Biochemist: The target is bacteriophage lambda head decoration protein D: MAKIRVTEYSNRKEILKYDHYVSEAIVLTQANSTTVDGKKIVKAGTILPANNATAKGVVLYDVDVTNGDEVGSLVIHGFIDKSKLPVQPDSAAITALPMIKFI

The starting antibody Fv, numbered sequentially along each chain, is: VH: EVQLVESGGGLVQPGGSLRLSCAASGFTFDDYFMHWVRQAPGKGLEWVASIFPKNGVTYYADSVKGRFTISADTSKNTAYLQMNSLRAEDTAVYYCARESFDIDPPGAFEYWGQGTLVTVSS VL: DIQMTQSPSSLSASVGDRVTITCRASQSIEWGLAWYQQKPGKAPKLLIYSADNLQSGVPSRFSGSRSGTDFTLTISSLQPEDFATYYCQQTYLKGPQTYTFGQGTKVEIK

Structural biologist: Nothing here is measured; all structures and effects on binding are computed predictions.

Biochemist: The first mutant pairs VH F52N with VH F101L. F52 lies against target V22 and H77, and F101 against target H77, F79, M99, I100 and K101. What do the swaps do to binding?

Structural biologist: They weaken predicted binding, so the starting design remains the current lead. No reliable pose emerges. Losing two aromatic rings probably costs packing on a largely nonpolar surface, but their effects can't be separated here.

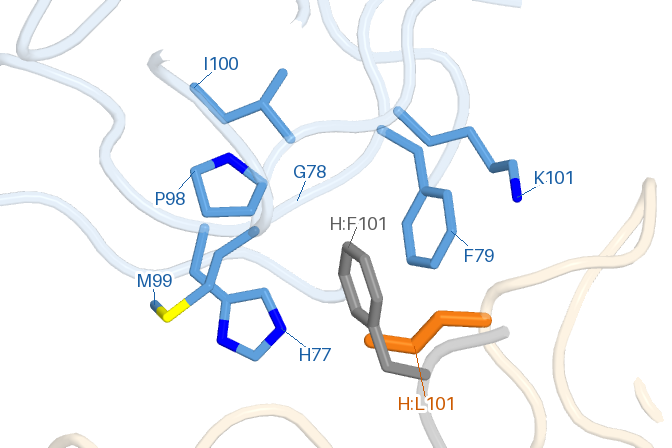
VH F101L near target H77, F79 and M99, with the old side chain gray, the new one orange and target residues blue. The close-ups each come from a single predicted structure, whose polar contacts are dashed; the discussion ignores those that don't recur across predictions.

Biochemist: VH N55 only grazes target V22, S23 and I76. Does N55T gain or lose affinity?

Structural biologist: It gains predicted affinity and becomes the current lead. T55 rests against target V22 and E24, while VH K54 now meets target I76. Threonine's methyl group may suit this partly nonpolar patch better than an amide does.

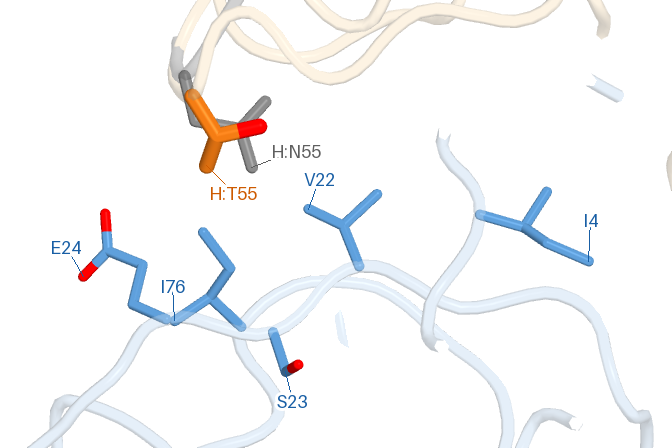
VH N55T beside target V22, E24 and I76.

Biochemist: With VH K54 now touching target I76, what is the prediction for K54R on complex formation?

Structural biologist: It is predicted to be about unchanged, so lysine stays. Arginine only brushes I76. Both side chains are long and positive, which may make them similarly acceptable here.

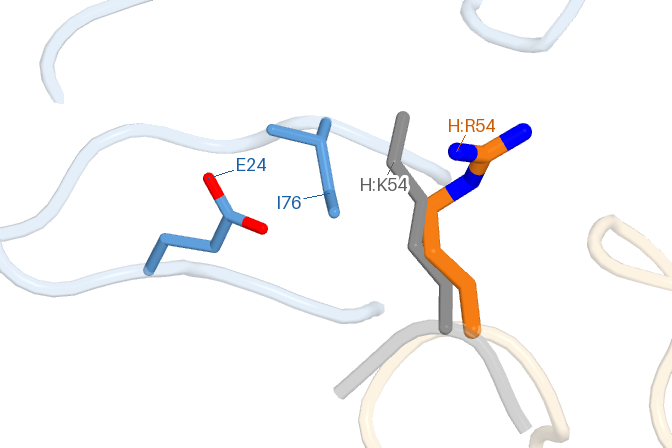
VH K54R with target E24 and I76.

Biochemist: Next come VH Y59R and VH F101E. Y59 has no steady contact, while F101 covers the target patch around F79 and M99. What happens to binding?

Structural biologist: Modelled binding weakens, and neither swap is kept. The mutant can't be placed with confidence. A carboxylate would plausibly be costly to bury in that patch, though Y59R may contribute too.

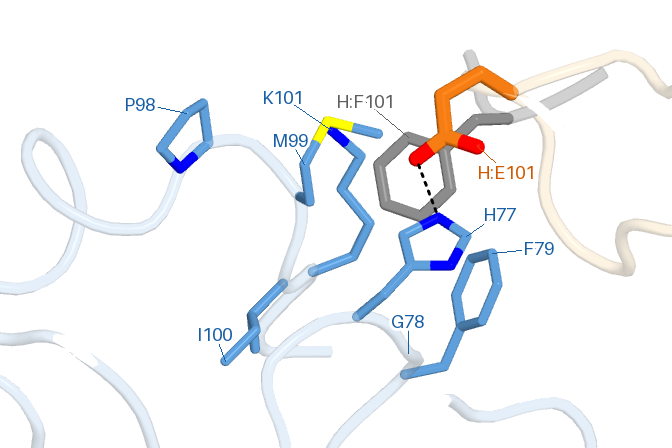
VH F101E with target H77, F79, M99 and K101.

Biochemist: Take VH T55G, E99D and D104F with VL Q97F. T55 touches target V22 and E24, E99 and Q97 hydrogen-bond to target H20, and D104 to target Y18. Is affinity gained or lost?

Structural biologist: A great deal of predicted affinity is lost, and the current lead stands. There is no dependable pose to inspect. Several hydrogen bonds and the threonine's packing are at risk together, so no single swap takes the blame.

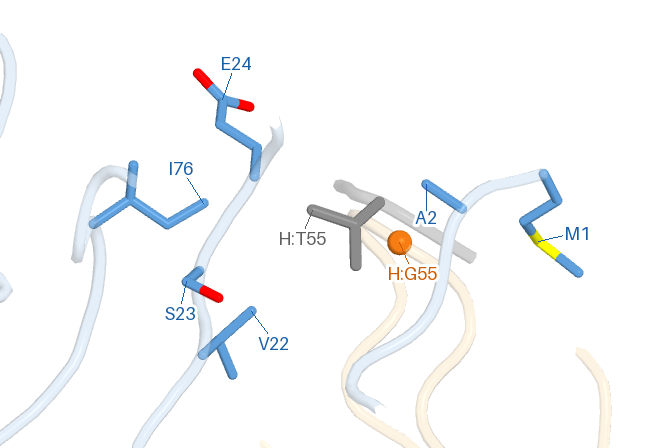
VH T55G near target V22, E24 and I76.

Biochemist: Now VH F101E comes with VL K94W. F101 sits on the target's F79 and M99 patch, and K94 skims target K17 and D19. Predict the effect on complex formation.

Structural biologist: It is predicted to be strongly disfavoured, so the pair is dropped. The binding geometry is uncertain. Replacing the phenyl ring with a charge is again a suspect, but this says little about the tryptophan itself.

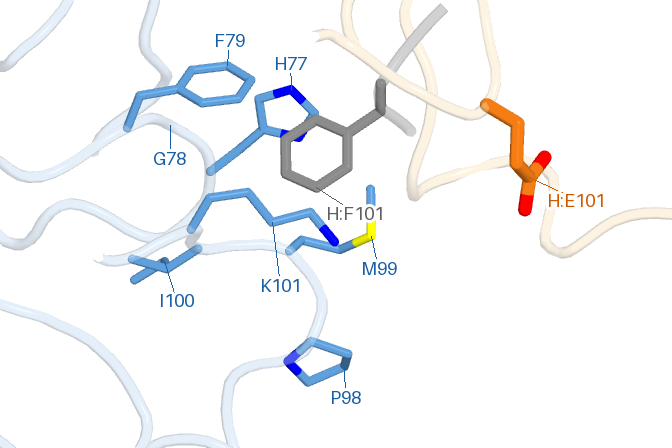
VH F101E laid onto the earlier pose, with target F79, M99 and K101.

Biochemist: Consider VH D31I and F52L with VL K94W and G95P. D31 has a backbone hydrogen bond to target H77 and touches M99, and F52 meets target V22 and H77. K94 and G95 both graze target D19, and K94 also K17. What does this set do to binding?

Structural biologist: It greatly strengthens predicted binding, and all four swaps enter the current lead. In a shifted pose, I31 meets target P98 and M99, and L52 meets target H77 and M99. W94 lies along target D19, H20 and Y21, hydrogen-bonding to the Y21 backbone, while P95 has no steady contact.

VH K54 trades target I76 for M99, VH T55 trades target V22 for I76 and M99, and VH F33 leaves target H20. More nonpolar cover around M99 and the broad indole contact could both help, though the credit belongs to the set.

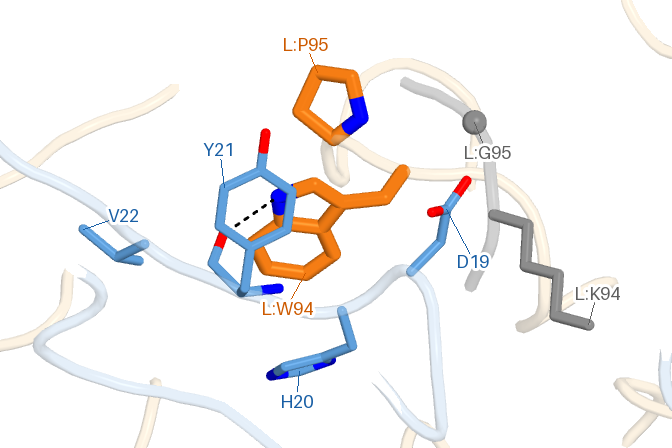
VL K94W and G95P by target D19, H20 and Y21, with the old binder laid onto the new pose.

Biochemist: VH D104 and P105 both touch target Y18, D104 with a hydrogen bond. Does the D104E, P105F mutant lose or gain affinity?

Structural biologist: It gains computed affinity and takes over as the current lead. The pose shifts, with E104 now against target K101 and I103 and F105 against Y18. VH T55 loses target M99, and VH V57 loses target V22. Glutamate's extra reach or the new ring may be responsible.

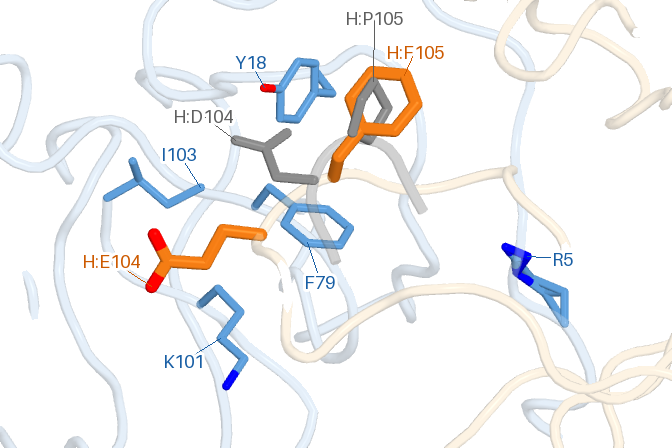
VH D104E and P105F with target Y18, K101 and I103.

Biochemist: Next are VH F101L, F105G and P106F with VL Y92D. F101 covers target F79 and P98 through K101, F105 touches target Y18, and P106 meets target Y18, H20 and F79. Y92 brushes target D19 and H20. How should complex formation respond?

Structural biologist: It is predicted to be much less favourable, so none is adopted. The pose moves, L101 retains only target M99 and K101, and G105 and D92 make no steady contact. F106 keeps the proline's partners. VH I103 replaces VH E104 against target K101 and I103, and VH V57 regains target V22. Those gains probably can't offset the removal of three aromatic side chains.

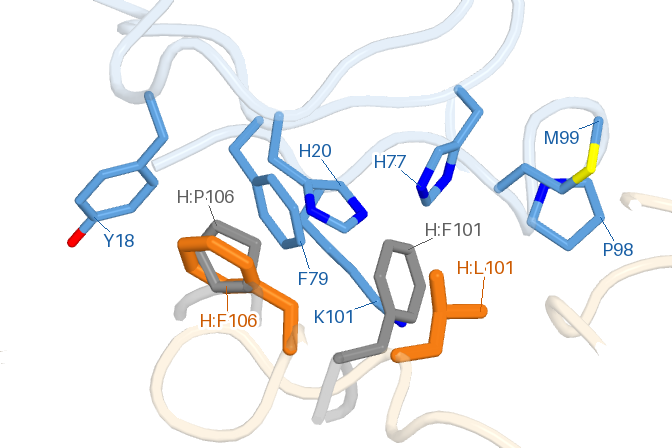
VH F101L and P106F with target Y18, H20, F79 and M99.

Biochemist: VL P95 has no lasting contact with the target. What does P95G do to binding?

Structural biologist: It sharply weakens modelled binding, so proline stays. Glycine makes no steady contact either, but the pose shifts, VL W94 loses its packing against target Y21, and VH E104 loses target K101. Proline likely restrains the loop so that the neighbouring tryptophan sits well.

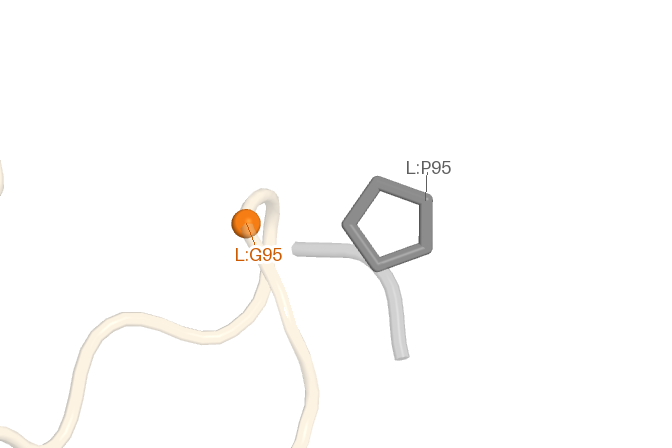
VL P95G, with the old binder laid onto the new pose.

Biochemist: VH E99 hydrogen-bonds to target H20. Does E99K raise or lower affinity?

Structural biologist: Predicted affinity falls steeply, and glutamate is retained. No trustworthy pose comes out. Lysine reverses the charge and can't accept a hydrogen bond when protonated, so it is probably a poor partner for this histidine.

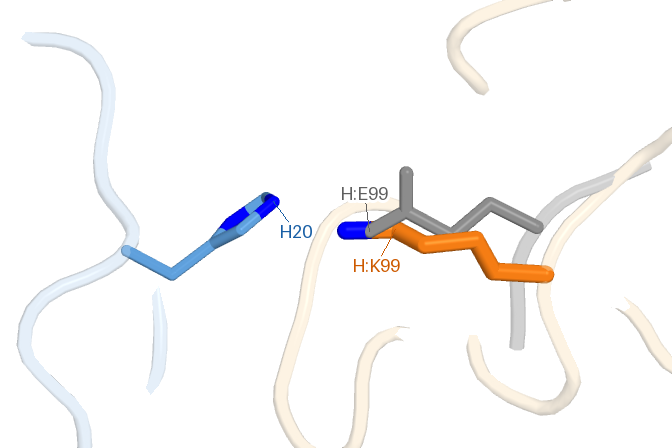
VH E99K laid onto the earlier pose, beside target H20.

Biochemist: Try VH I31D, E99Y and E104A with VL Y92H. I31 contacts target P98 and M99, E99 bonds to target H20, E104 meets target K101 and I103, and Y92 skims target D19 and H20. What do you expect for complex formation?

Structural biologist: It is predicted to be heavily disfavoured, leaving the current lead in place. The new contacts can't be read reliably. Losing the VH E99 carboxylate would fit the E99K result, but any of the other swaps could add to the cost.

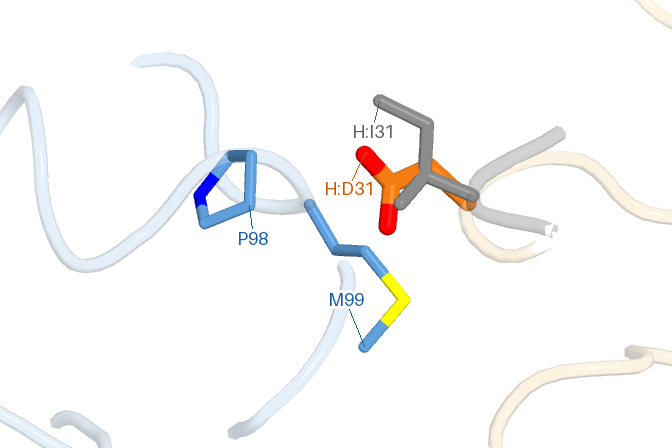
VH I31D laid onto the earlier pose, with target P98 and M99.

Biochemist: VH F105 rests on target Y18. What does F105I do to binding?

Structural biologist: Nothing notable; predicted binding holds steady, and the current lead keeps phenylalanine. Isoleucine makes only glancing contact with target Y18 and F79. An aromatic ring therefore seems dispensable at this position.

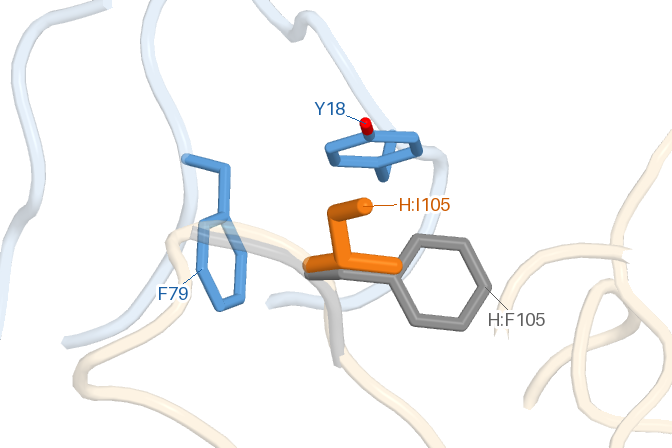
VH F105I near target Y18 and F79.

Biochemist: Another mutant combines VH I31D, E104P and P106F with VL Y92D. I31 sits on target P98 and M99, E104 on target K101 and I103, and P106 on target Y18, H20 and F79. Y92 grazes target D19 and H20. Does it gain or lose affinity?

Structural biologist: It loses much of its predicted affinity and is set aside. Without a convincing pose, the cause stays open. Moving a proline could reshape the VH CDR3 loop, and aspartate at VH 31 would put a charge against nonpolar partners.

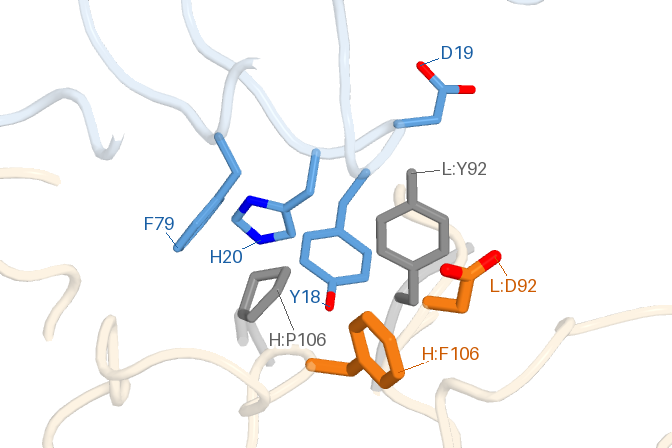
VH P106F and VL Y92D laid onto the earlier pose, with target Y18, D19, H20 and F79.

Biochemist: VH F101 contacts target F79, P98, M99, I100 and K101. Predict the effect of F101L alone on complex formation.

Structural biologist: It is predicted to be strongly disfavoured, so phenylalanine remains. The mutant has no well-defined placement. Since leucine is also hydrophobic, this patch appears to need the size and flat shape of the ring.

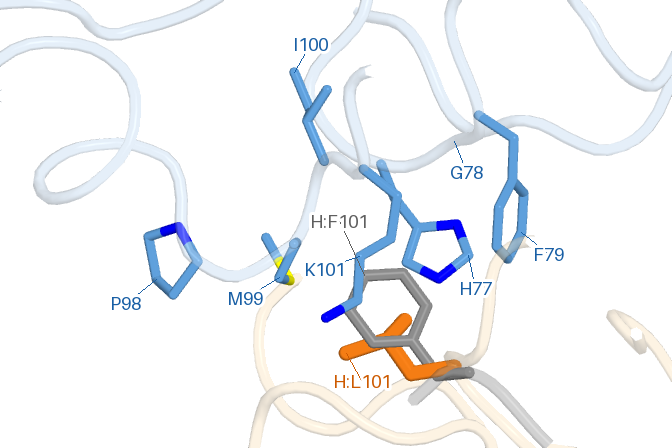
VH F101L laid onto the earlier pose, with target F79 and P98 through K101.

Biochemist: VL Y92 only lightly touches target D19 and H20. What does Y92N do to binding?

Structural biologist: It weakens computed binding, and tyrosine stays. Asparagine just brushes D19. Such faint contacts hardly explain the loss; perhaps the ring supports the loop carrying VL W94.

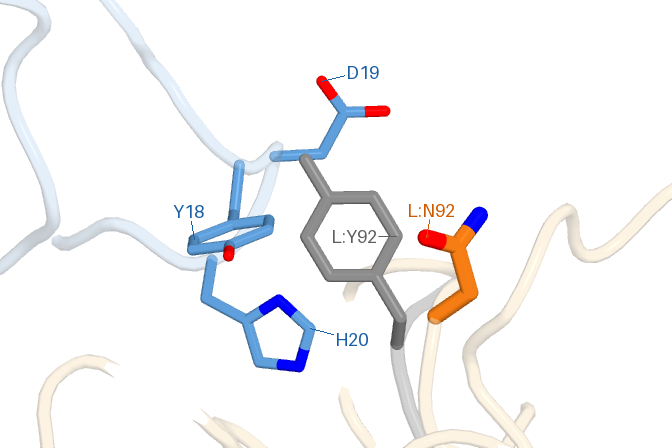
VL Y92N near target Y18, D19 and H20.

Biochemist: VH D102 forms a salt bridge with target K101. Is affinity gained or lost with D102S?

Structural biologist: The predicted loss is large, so aspartate is kept. The pose is too uncertain to assign contacts, but neutral serine can't form a salt bridge, which suggests that the charge pair matters.

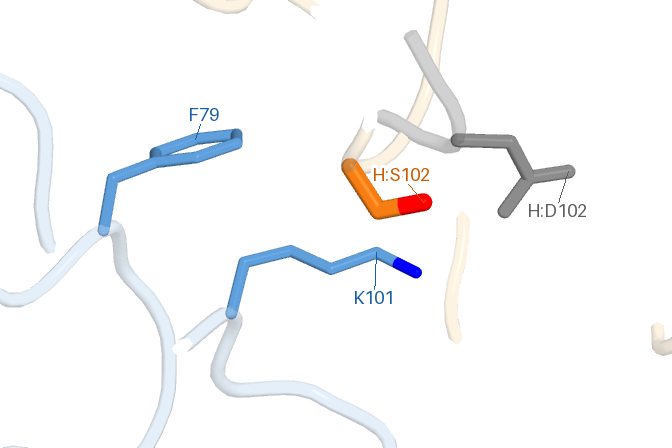
VH D102S laid onto the earlier pose, with target F79 and K101.

Biochemist: VH Y59 now makes marginal contact with target V22. How does Y59R alone affect complex formation?

Structural biologist: It is predicted to be far less favourable, and the current lead is unchanged. Arginine finds no steady partner on the target, and VH E104 loses target K101. The local contacts don't account for so large an effect, though tyrosine may help organize the surrounding loops.

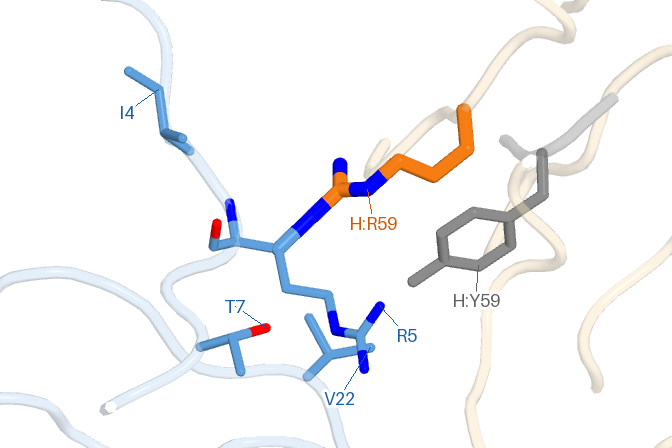
VH Y59R with target I4, R5, T7 and V22.

Biochemist: Which design comes out best overall?

Structural biologist: The one carrying VH D31I, F52L, N55T, D104E and P105F with VL K94W and G95P. It has a confidently modelled interface and is predicted to bind far better than the start. Its sequence is: VH: EVQLVESGGGLVQPGGSLRLSCAASGFTFDIYFMHWVRQAPGKGLEWVASILPKTGVTYYADSVKGRFTISADTSKNTAYLQMNSLRAEDTAVYYCARESFDIEFPGAFEYWGQGTLVTVSS VL: DIQMTQSPSSLSASVGDRVTITCRASQSIEWGLAWYQQKPGKAPKLLIYSADNLQSGVPSRFSGSRSGTDFTLTISSLQPEDFATYYCQQTYLWPPQTYTFGQGTKVEIK

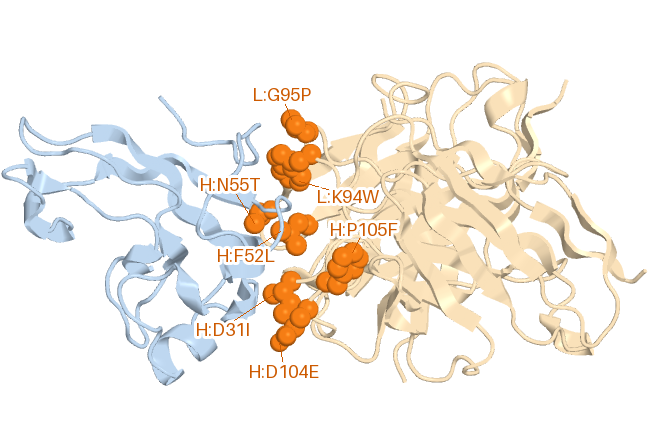
The whole final complex, with the target pale blue, the binder pale orange and side chains that differ from the start as orange spheres.

Biochemist: So what does this target want from a binder?

Structural biologist: The predictions favour phenylalanine at VH 101 over target F79 and P98 through K101, flanked by two acids: VH E99 hydrogen-bonding to target H20, and VH D102 pairing with target K101. VL Y99 also bonds to H20, and VH P106 lies against target Y18, H20 and F79.

They also favour nonpolar side chains at VH 31 and 52 around target M99, tryptophan at VL 94 along target D19 to Y21, and glutamate at VH 104, although these are supported only in combination. Single swaps support threonine at VH 55 and proline at VL 95. There is some freedom at VH 54, which tolerates arginine, and VH 105, which tolerates isoleucine.

The predictions argue against shrinking or charging VH F101, reversing the charge of VH E99, or neutralizing VH D102. They also warn against treating residues with little contact as free to change: replacing VL P95, VL Y92 or VH Y59 costs predicted affinity, probably because they hold the contacting loops in shape.